Designing a minibinder against a DUF1653 domain-containing protein

The target is a DUF1653 domain-containing protein from the unclassified Parcubacteria group.

Target sequence: MDPARVRPGVYRHYKGSDYLVFGSALDANTGEEMLFYRSYLGGGGCIWVRPRKEFFEEIEKEGYKGPRFRPVRQF

Starting binder: SSEEERREIEEELLRELRRIEEQLENGNVPVRAPRGGAEPEEENEDYVYVWVSKNGASKSVIDMLRQVRAQLREVLAEYEQ

Backbone model:
Amino acid sequence: MDPARVRPGVYRHYKGSDYLVFGSALDANTGEEMLFYRSYLGGGGCIWVRPRKEFFEEIEKEGYKGPRFRPVRQF
Amino acid sequence: SSEEERREIEEELLRELRRIEEQLENGNVPVRAPRGGAEPEEENEDYVYVWVSKNGASKSVIDMLRQVRAQLREVLAEYEQ
Repeated sequence: MDPARVRPGVYRHYKGSDYLVFGSALDANTGEEMLFYRSYLGGGGCIWVRPRKEFFEEIEKEGYKGPRFRPVRQF
Repeated sequence: SSEEERREIEEELLRELRRIEEQLENGNVPVRAPRGGAEPEEENEDYVYVWVSKNGASKSVIDMLRQVRAQLREVLAEYEQ
């Protein structure tokens, strides 16, 4: 497995909700690595896609300073 | 325990693999791509929805889903040894 690839698993959004990251892919049009994820609760939710850099971006919003998502449990 | 938690994640990944396989066969995958730093808990107009459909499927989105499918197959096969 490519050690730079994001591992599938549970990641926590800074607002407290958990998401399942289930894969990543290169967008051939933009050259960006995109992460695929959905709400961890109960499955069946909408699939989200976001650049890897933005997924782990350090943010500062109303009382919070830190990564947008942080790992909780990797597969 | 951590083994129970890992098995729960495995079940969720298996569900996603099956969903992707079905979607690639049918060509209809609703995907959200946030714009302007939008967050998943914020239902607003900063999201861009990406559809994969029979008549309007984006080649790039289909290609990315195929990459994800391959990764899921690999990861799950290694776990099940």

All structures and binding outcomes here are computed predictions, not measurements.

Following L13G and E16D, the target is predicted to be bound far worse than by the starting binder, our first reference. In helix 1, binder L13 nestles among target P8, L20, F22 and F75, whereas glycine only grazes F22. Binder D16 keeps the salt bridge to target R38, so lost hydrophobic packing is the likelier cause, although the edits are not tested separately.

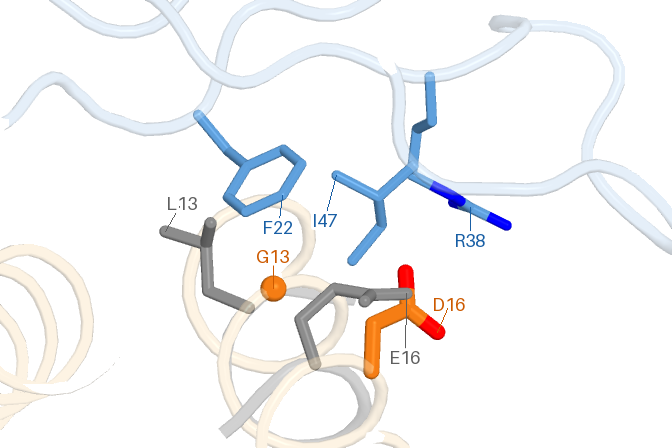
L13G and E16D near target F22, R38 and I47, with old side chains gray, new ones orange and target residues blue. In every panel, a dashed line is a polar contact in that particular model; only those that persist from model to model count as bonds in the text.

With S60A and L65N, predicted binding comes out far weaker than for the reference. In helix 2, binder S60 hydrogen-bonds to target D27, and L65 lies against target F36. Both contacts disappear and the binder shifts. Alanine lacks the hydroxyl and asparagine is a polar replacement for a greasy side chain, so either could contribute.

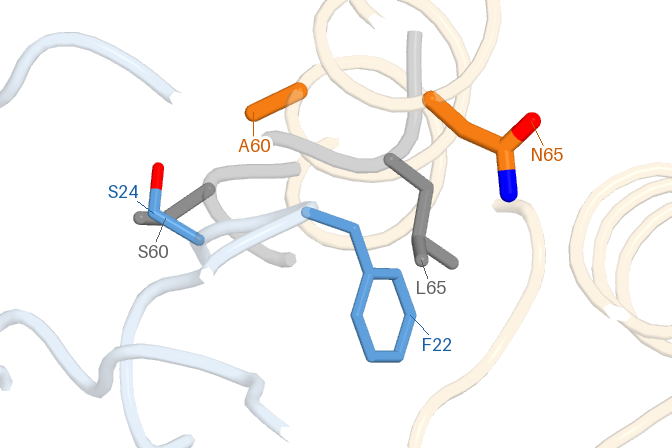
S60A and L65N near target F22 and S24.

The predicted consequence of E12D and D63E is preserved binding, and the reference stays. Binder position 12, in helix 1, trades a salt bridge with target R38 for a hydrogen bond to target Y40, plausibly an even exchange. Binder D63, in helix 2, only brushes target L26 and has little to lose.

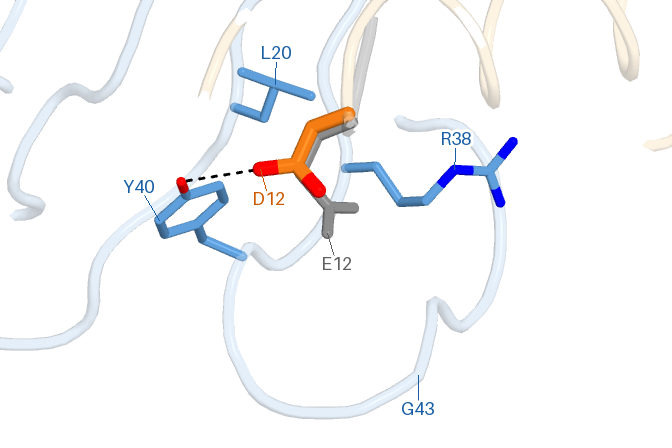
E12D among target L20, R38, Y40 and G43.

Within the binder, R6A and E12D greatly decrease predicted affinity. Shortening R6 in helix 1 removes its contact with target F75, and binder E5 loses its salt bridge to target R73. Since the previous mutant tolerates E12D, suspicion falls on R6A or on the combination.

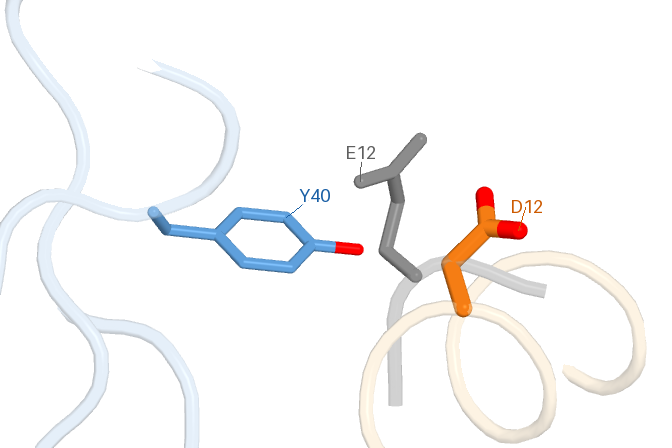
E12D beside target Y40, with the old binder laid onto the new pose.

Swap in I9R and R19N, and the design is expected to bind far more weakly. Binder I9 rests on target V10, R73 and F75, while R19, further along helix 1, reaches target I47 and the G45 backbone. In the shifted mutant, R9 meets target L41 and N19 has no lasting partner. Arginine probably suits a nonpolar patch beside another arginine poorly.

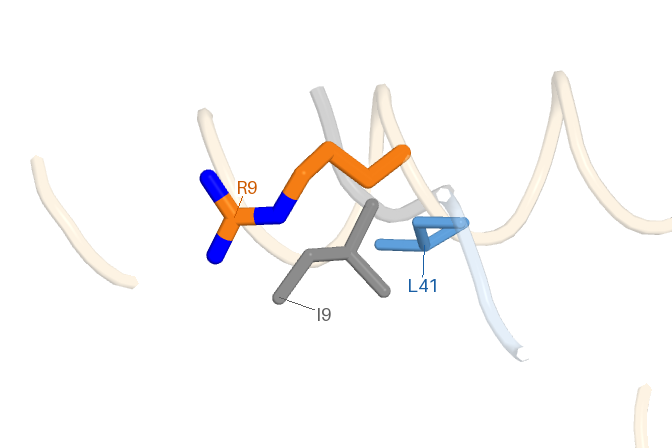
I9R beside target L41.

Following E39V and E42R, the target is predicted to be bound about as well as by the reference, which we keep. In the binder's loop, E39 forms salt bridges with target R50, K61 and R68, and E42 with target K15. All are lost, the pose moves, and binder R32 loses its backbone pairing with target I47 and V49. The contacts do not explain why this costs so little.

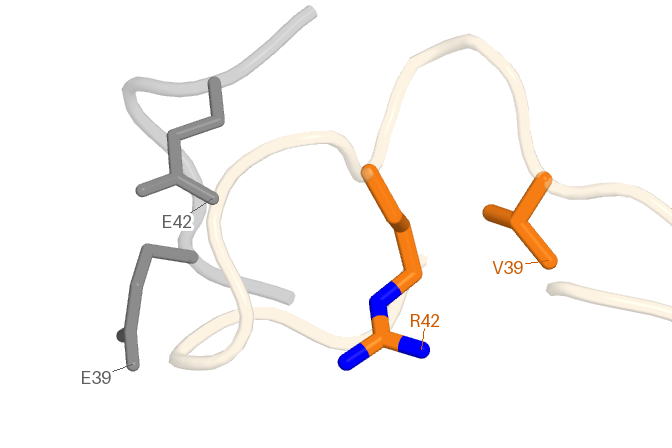
E39V and E42R, with no target residue close enough to draw.

With M64N and Q67L, computed binding comes out far weaker. Binder M64 fits helix 2 against target A25, L26, D27, M34 and F36, and Q67 hydrogen-bonds to the target L26 backbone. Both replacements end up near target P8 as the binder moves. Asparagine probably cannot fill the space methionine leaves, and a leucine side chain cannot hydrogen-bond.

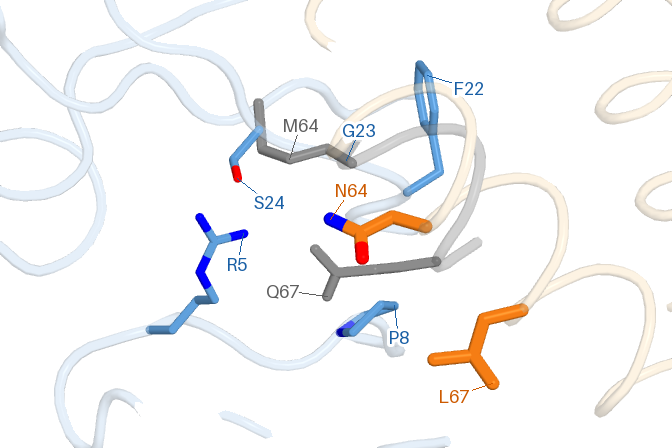
M64N and Q67L near target R5, P8, F22, G23 and S24.

The predicted consequence of R32T and Q67Y is greatly weakened binding. In the reference, binder R32 in strand 1 lies across target C46 and W48, and Q67 sits against target A25. The mutant cannot be placed reliably on the target, so there are no trustworthy new contacts to explain the loss.

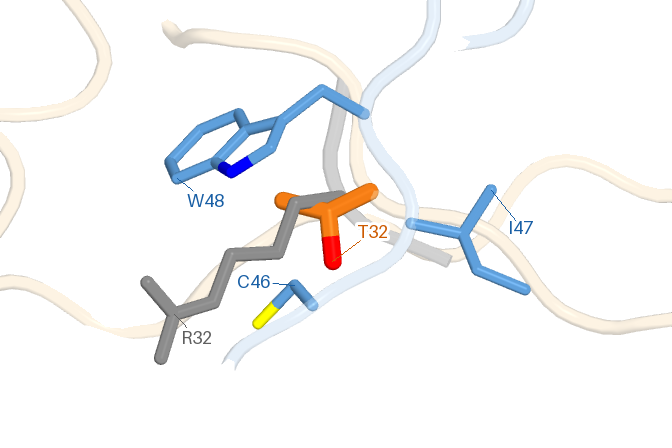
R32T with target C46, I47 and W48.

Within the binder, P34V and Q67E decrease predicted affinity. In strand 1, V34 keeps proline's contacts with target W48 and R50 and adds a backbone hydrogen bond to target V49. Binder E67 gives up the bond to target L26 for a salt bridge with target R5, while the start of helix 1 loses contacts. These losses may outweigh the extra strand pairing.

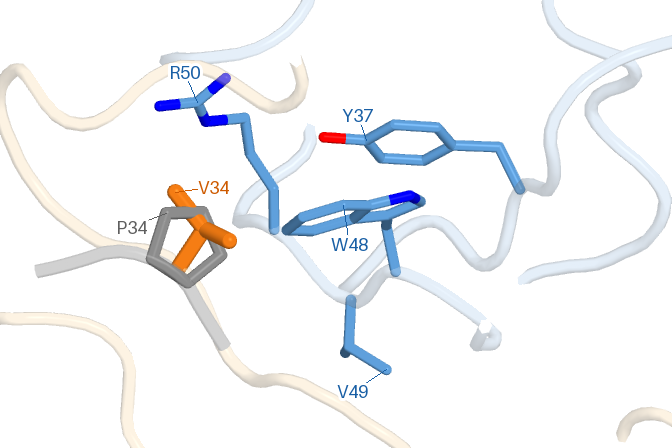
P34V among target Y37, W48, V49 and R50.

Swap in P34E and E39H, and the design is expected to bind much like the reference, which stays. Binder E34 loses hold of target W48 and R50. In the shifted pose, binder H39 settles among target Y19, Y37 and W48 and hydrogen-bonds to Y37, perhaps offsetting its lost salt bridges.

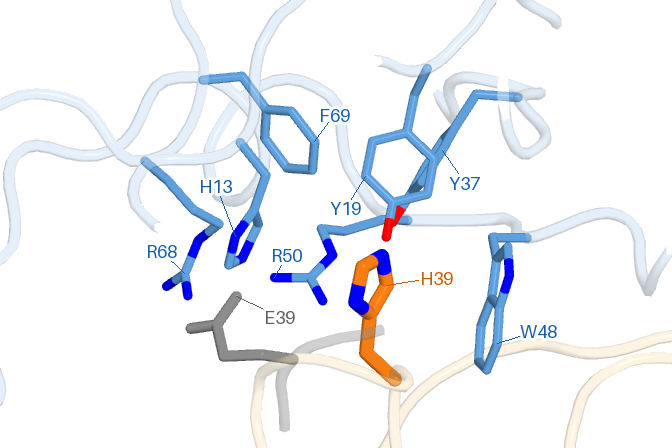
E39H and its target surroundings, including Y19, Y37 and W48.

Following E12D and E74W, the target is predicted to be bound about as well as before, and neither edit is kept. Binder D12 again hydrogen-bonds to target Y40. In helix 2, W74 replaces a salt bridge to target R5 with packing against target M1, suggesting that this charge pair is replaceable.

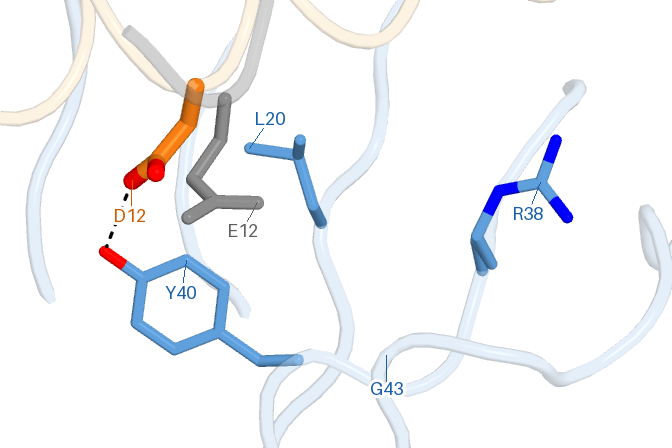
E12D near target L20, R38, Y40 and G43.

With E12A and E16K, predicted binding comes out far weaker than for the reference. Both binder glutamates pair with target R38. After the edits the pose shifts, A12 has no stable contact, and K16 turns to target L20 and Y40. Removing both acids while adding a positive charge near that arginine is a plausible cause.

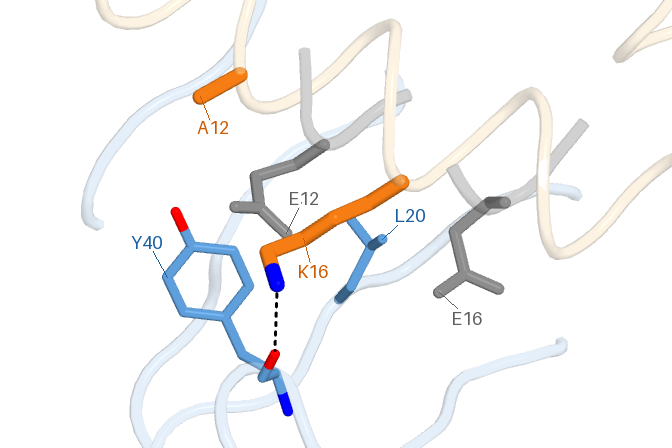
E16K and E12A near target L20 and Y40.

The predicted consequence of L14A and P34L is strengthened binding, and this mutant becomes the reference. Binder position 14, in helix 1, has no steady partner before or after. Binder L34 still covers target W48 and R50 and, having the backbone NH that proline lacks, hydrogen-bonds to target V49. Next to it, binder R35 gains a salt bridge to target E32, and G36 bonds to target R50 and E54. Extended strand pairing may help, but the weaker P34V mutant makes the same bond, so the side chain or the accompanying edit probably matters too.

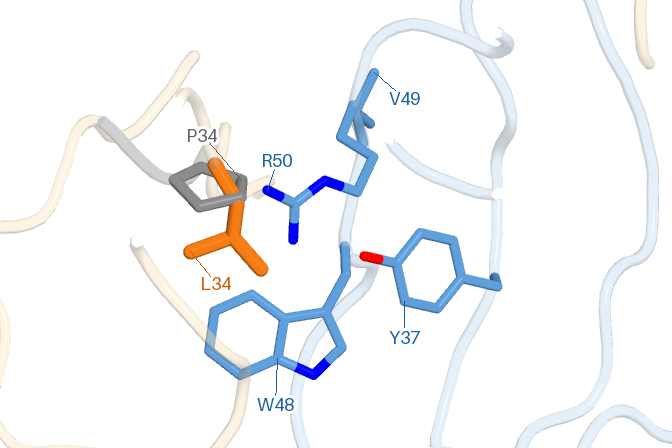
P34L among target Y37, W48, V49 and R50.

Within the binder, E39K and Q71F greatly decrease predicted affinity relative to the new reference. Binder K39 finds no steady partner, the pose shifts, and the new loop bonds to target E32 and R50 break. In helix 2, F71 meets target P8, whereas glutamine touches target R5 and bonds to the S24 backbone. Since mutants with valine or histidine at 39 hold up, repulsion of lysine by the basic patch, loss of Q71, or both may be responsible.

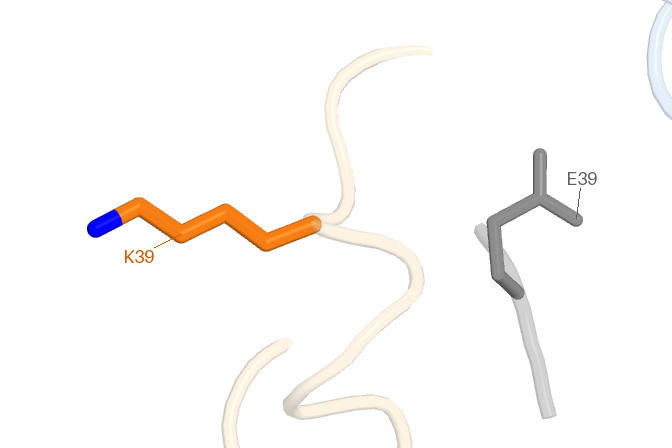
E39K, with no target residue near enough to show.

Swap in L13T and E41S, and the design is expected to be a far weaker binder. The pose moves and T13 only skims target Y40 and R73, leaving leucine's hydrophobic site. In the binder's loop, S41 loses glutamate's hydrogen bond to target Y19. Both mutants that shrink L13 fare badly, which suggests a need for nonpolar bulk there.

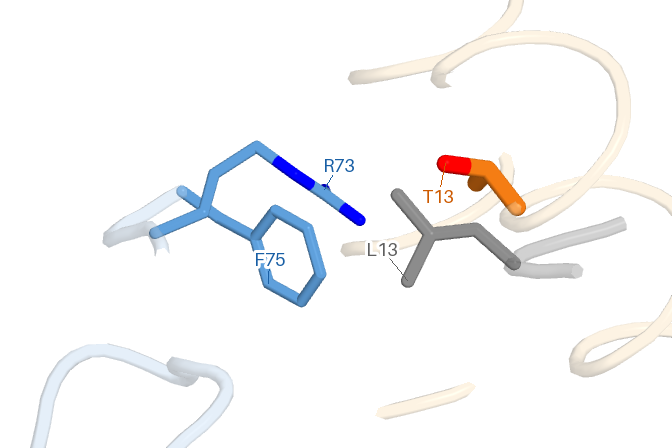
L13T near target R73 and F75.

Following E16A and V68I, the target is predicted to be bound better than by the reference, and both edits are carried forward. Binder A16 still touches target F22 but has no salt bridge to R38, so that bridge appears dispensable. In helix 2, I68 keeps valine's contacts with target F22, G23 and F36 and also reaches A25. Binder E8 gains a salt bridge to target R73. Fuller packing, a resettled helix 1, or both could explain the gain.

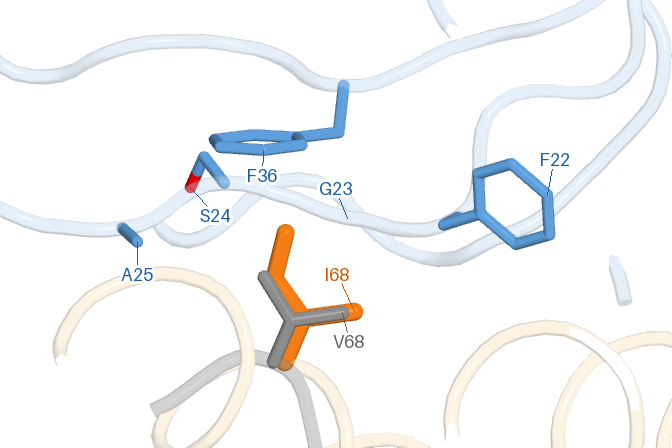
V68I against target F22, G23, S24, A25 and F36.

With G37E and E41D, computed binding comes out about equal to the updated reference, which stays. Binder E37 retains a backbone hydrogen bond to target K61 and adds a salt bridge to it, while D41 pairs with target K15. Such loop charge pairs may gain little over contact with water, and binder L34 also loses its contact with target R50.

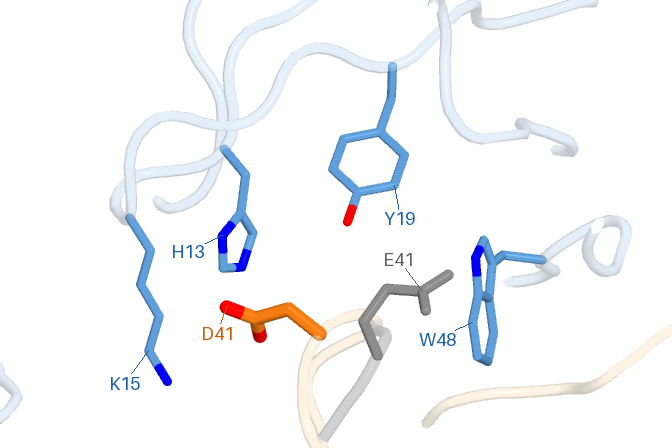
E41D near target H13, K15, Y19 and W48.

The predicted consequence of P30K and R32K is weakened binding. Binder P30, just before strand 1, pairs through its backbone with target I47, and R32 with target I47 and V49. Neither lysine holds a lasting contact. Position 32 stays positive, so arginine's shape or proline's rigidity may be what is missed.

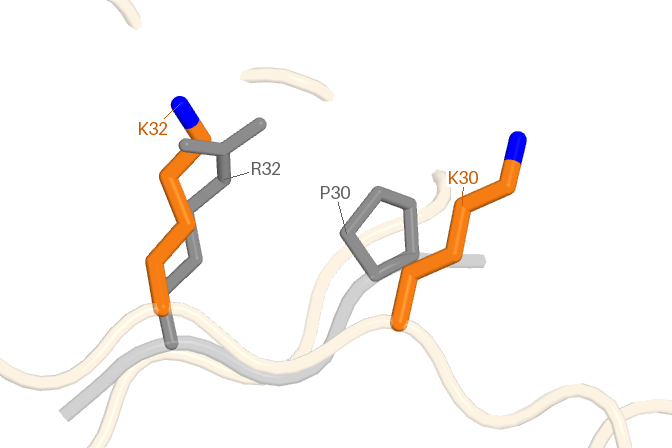
R32K and P30K, with no target residue close enough to draw.

The best predicted design overall carries L14A, E16A, P34L and V68I: SSEEERREIEEELARALRRIEEQLENGNVPVRALRGGAEPEEENEDYVYVWVSKNGASKSVIDMLRQIRAQLREVLAEYEQ

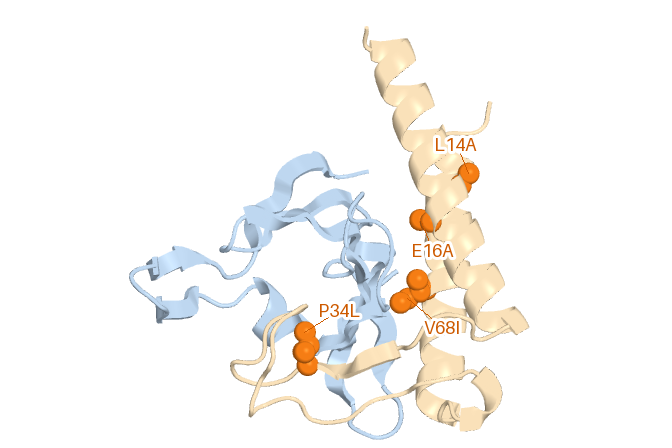
The final complex, with the target pale blue, the binder pale orange and side chains that differ from the start as orange spheres.

The predictions favor a binder whose two helices cover the target's nonpolar surface around P8, F22, A25, F36 and F75. That means hydrophobic side chains at binder I9, L13, M64 and L65, with isoleucine at 68 alongside a small alanine at 16. Polar S60, Q67 and Q71 add hydrogen bonds to target D27 and the backbones of L26 and S24. Because the edits come in pairs, these individual preferences remain inferences.

The predictions also favor a binder strand running along target I47 to V49, with P30 and R32 retained and leucine at 34, tested together with alanine at 14, although one mutant loses the strand pairing at no apparent cost. Salt bridges matter less consistently: mutants that lose them at binder 12, 39, 42 or 74 can hold their predicted binding, and adding them at 37 and 41 brings no clear gain. The changes to avoid are shrinking the hydrophobic anchors or making them polar, stripping helix 2 of its hydrogen bonds, and placing positive charge at binder 9, 16 or 39, close to the target's own basic residues.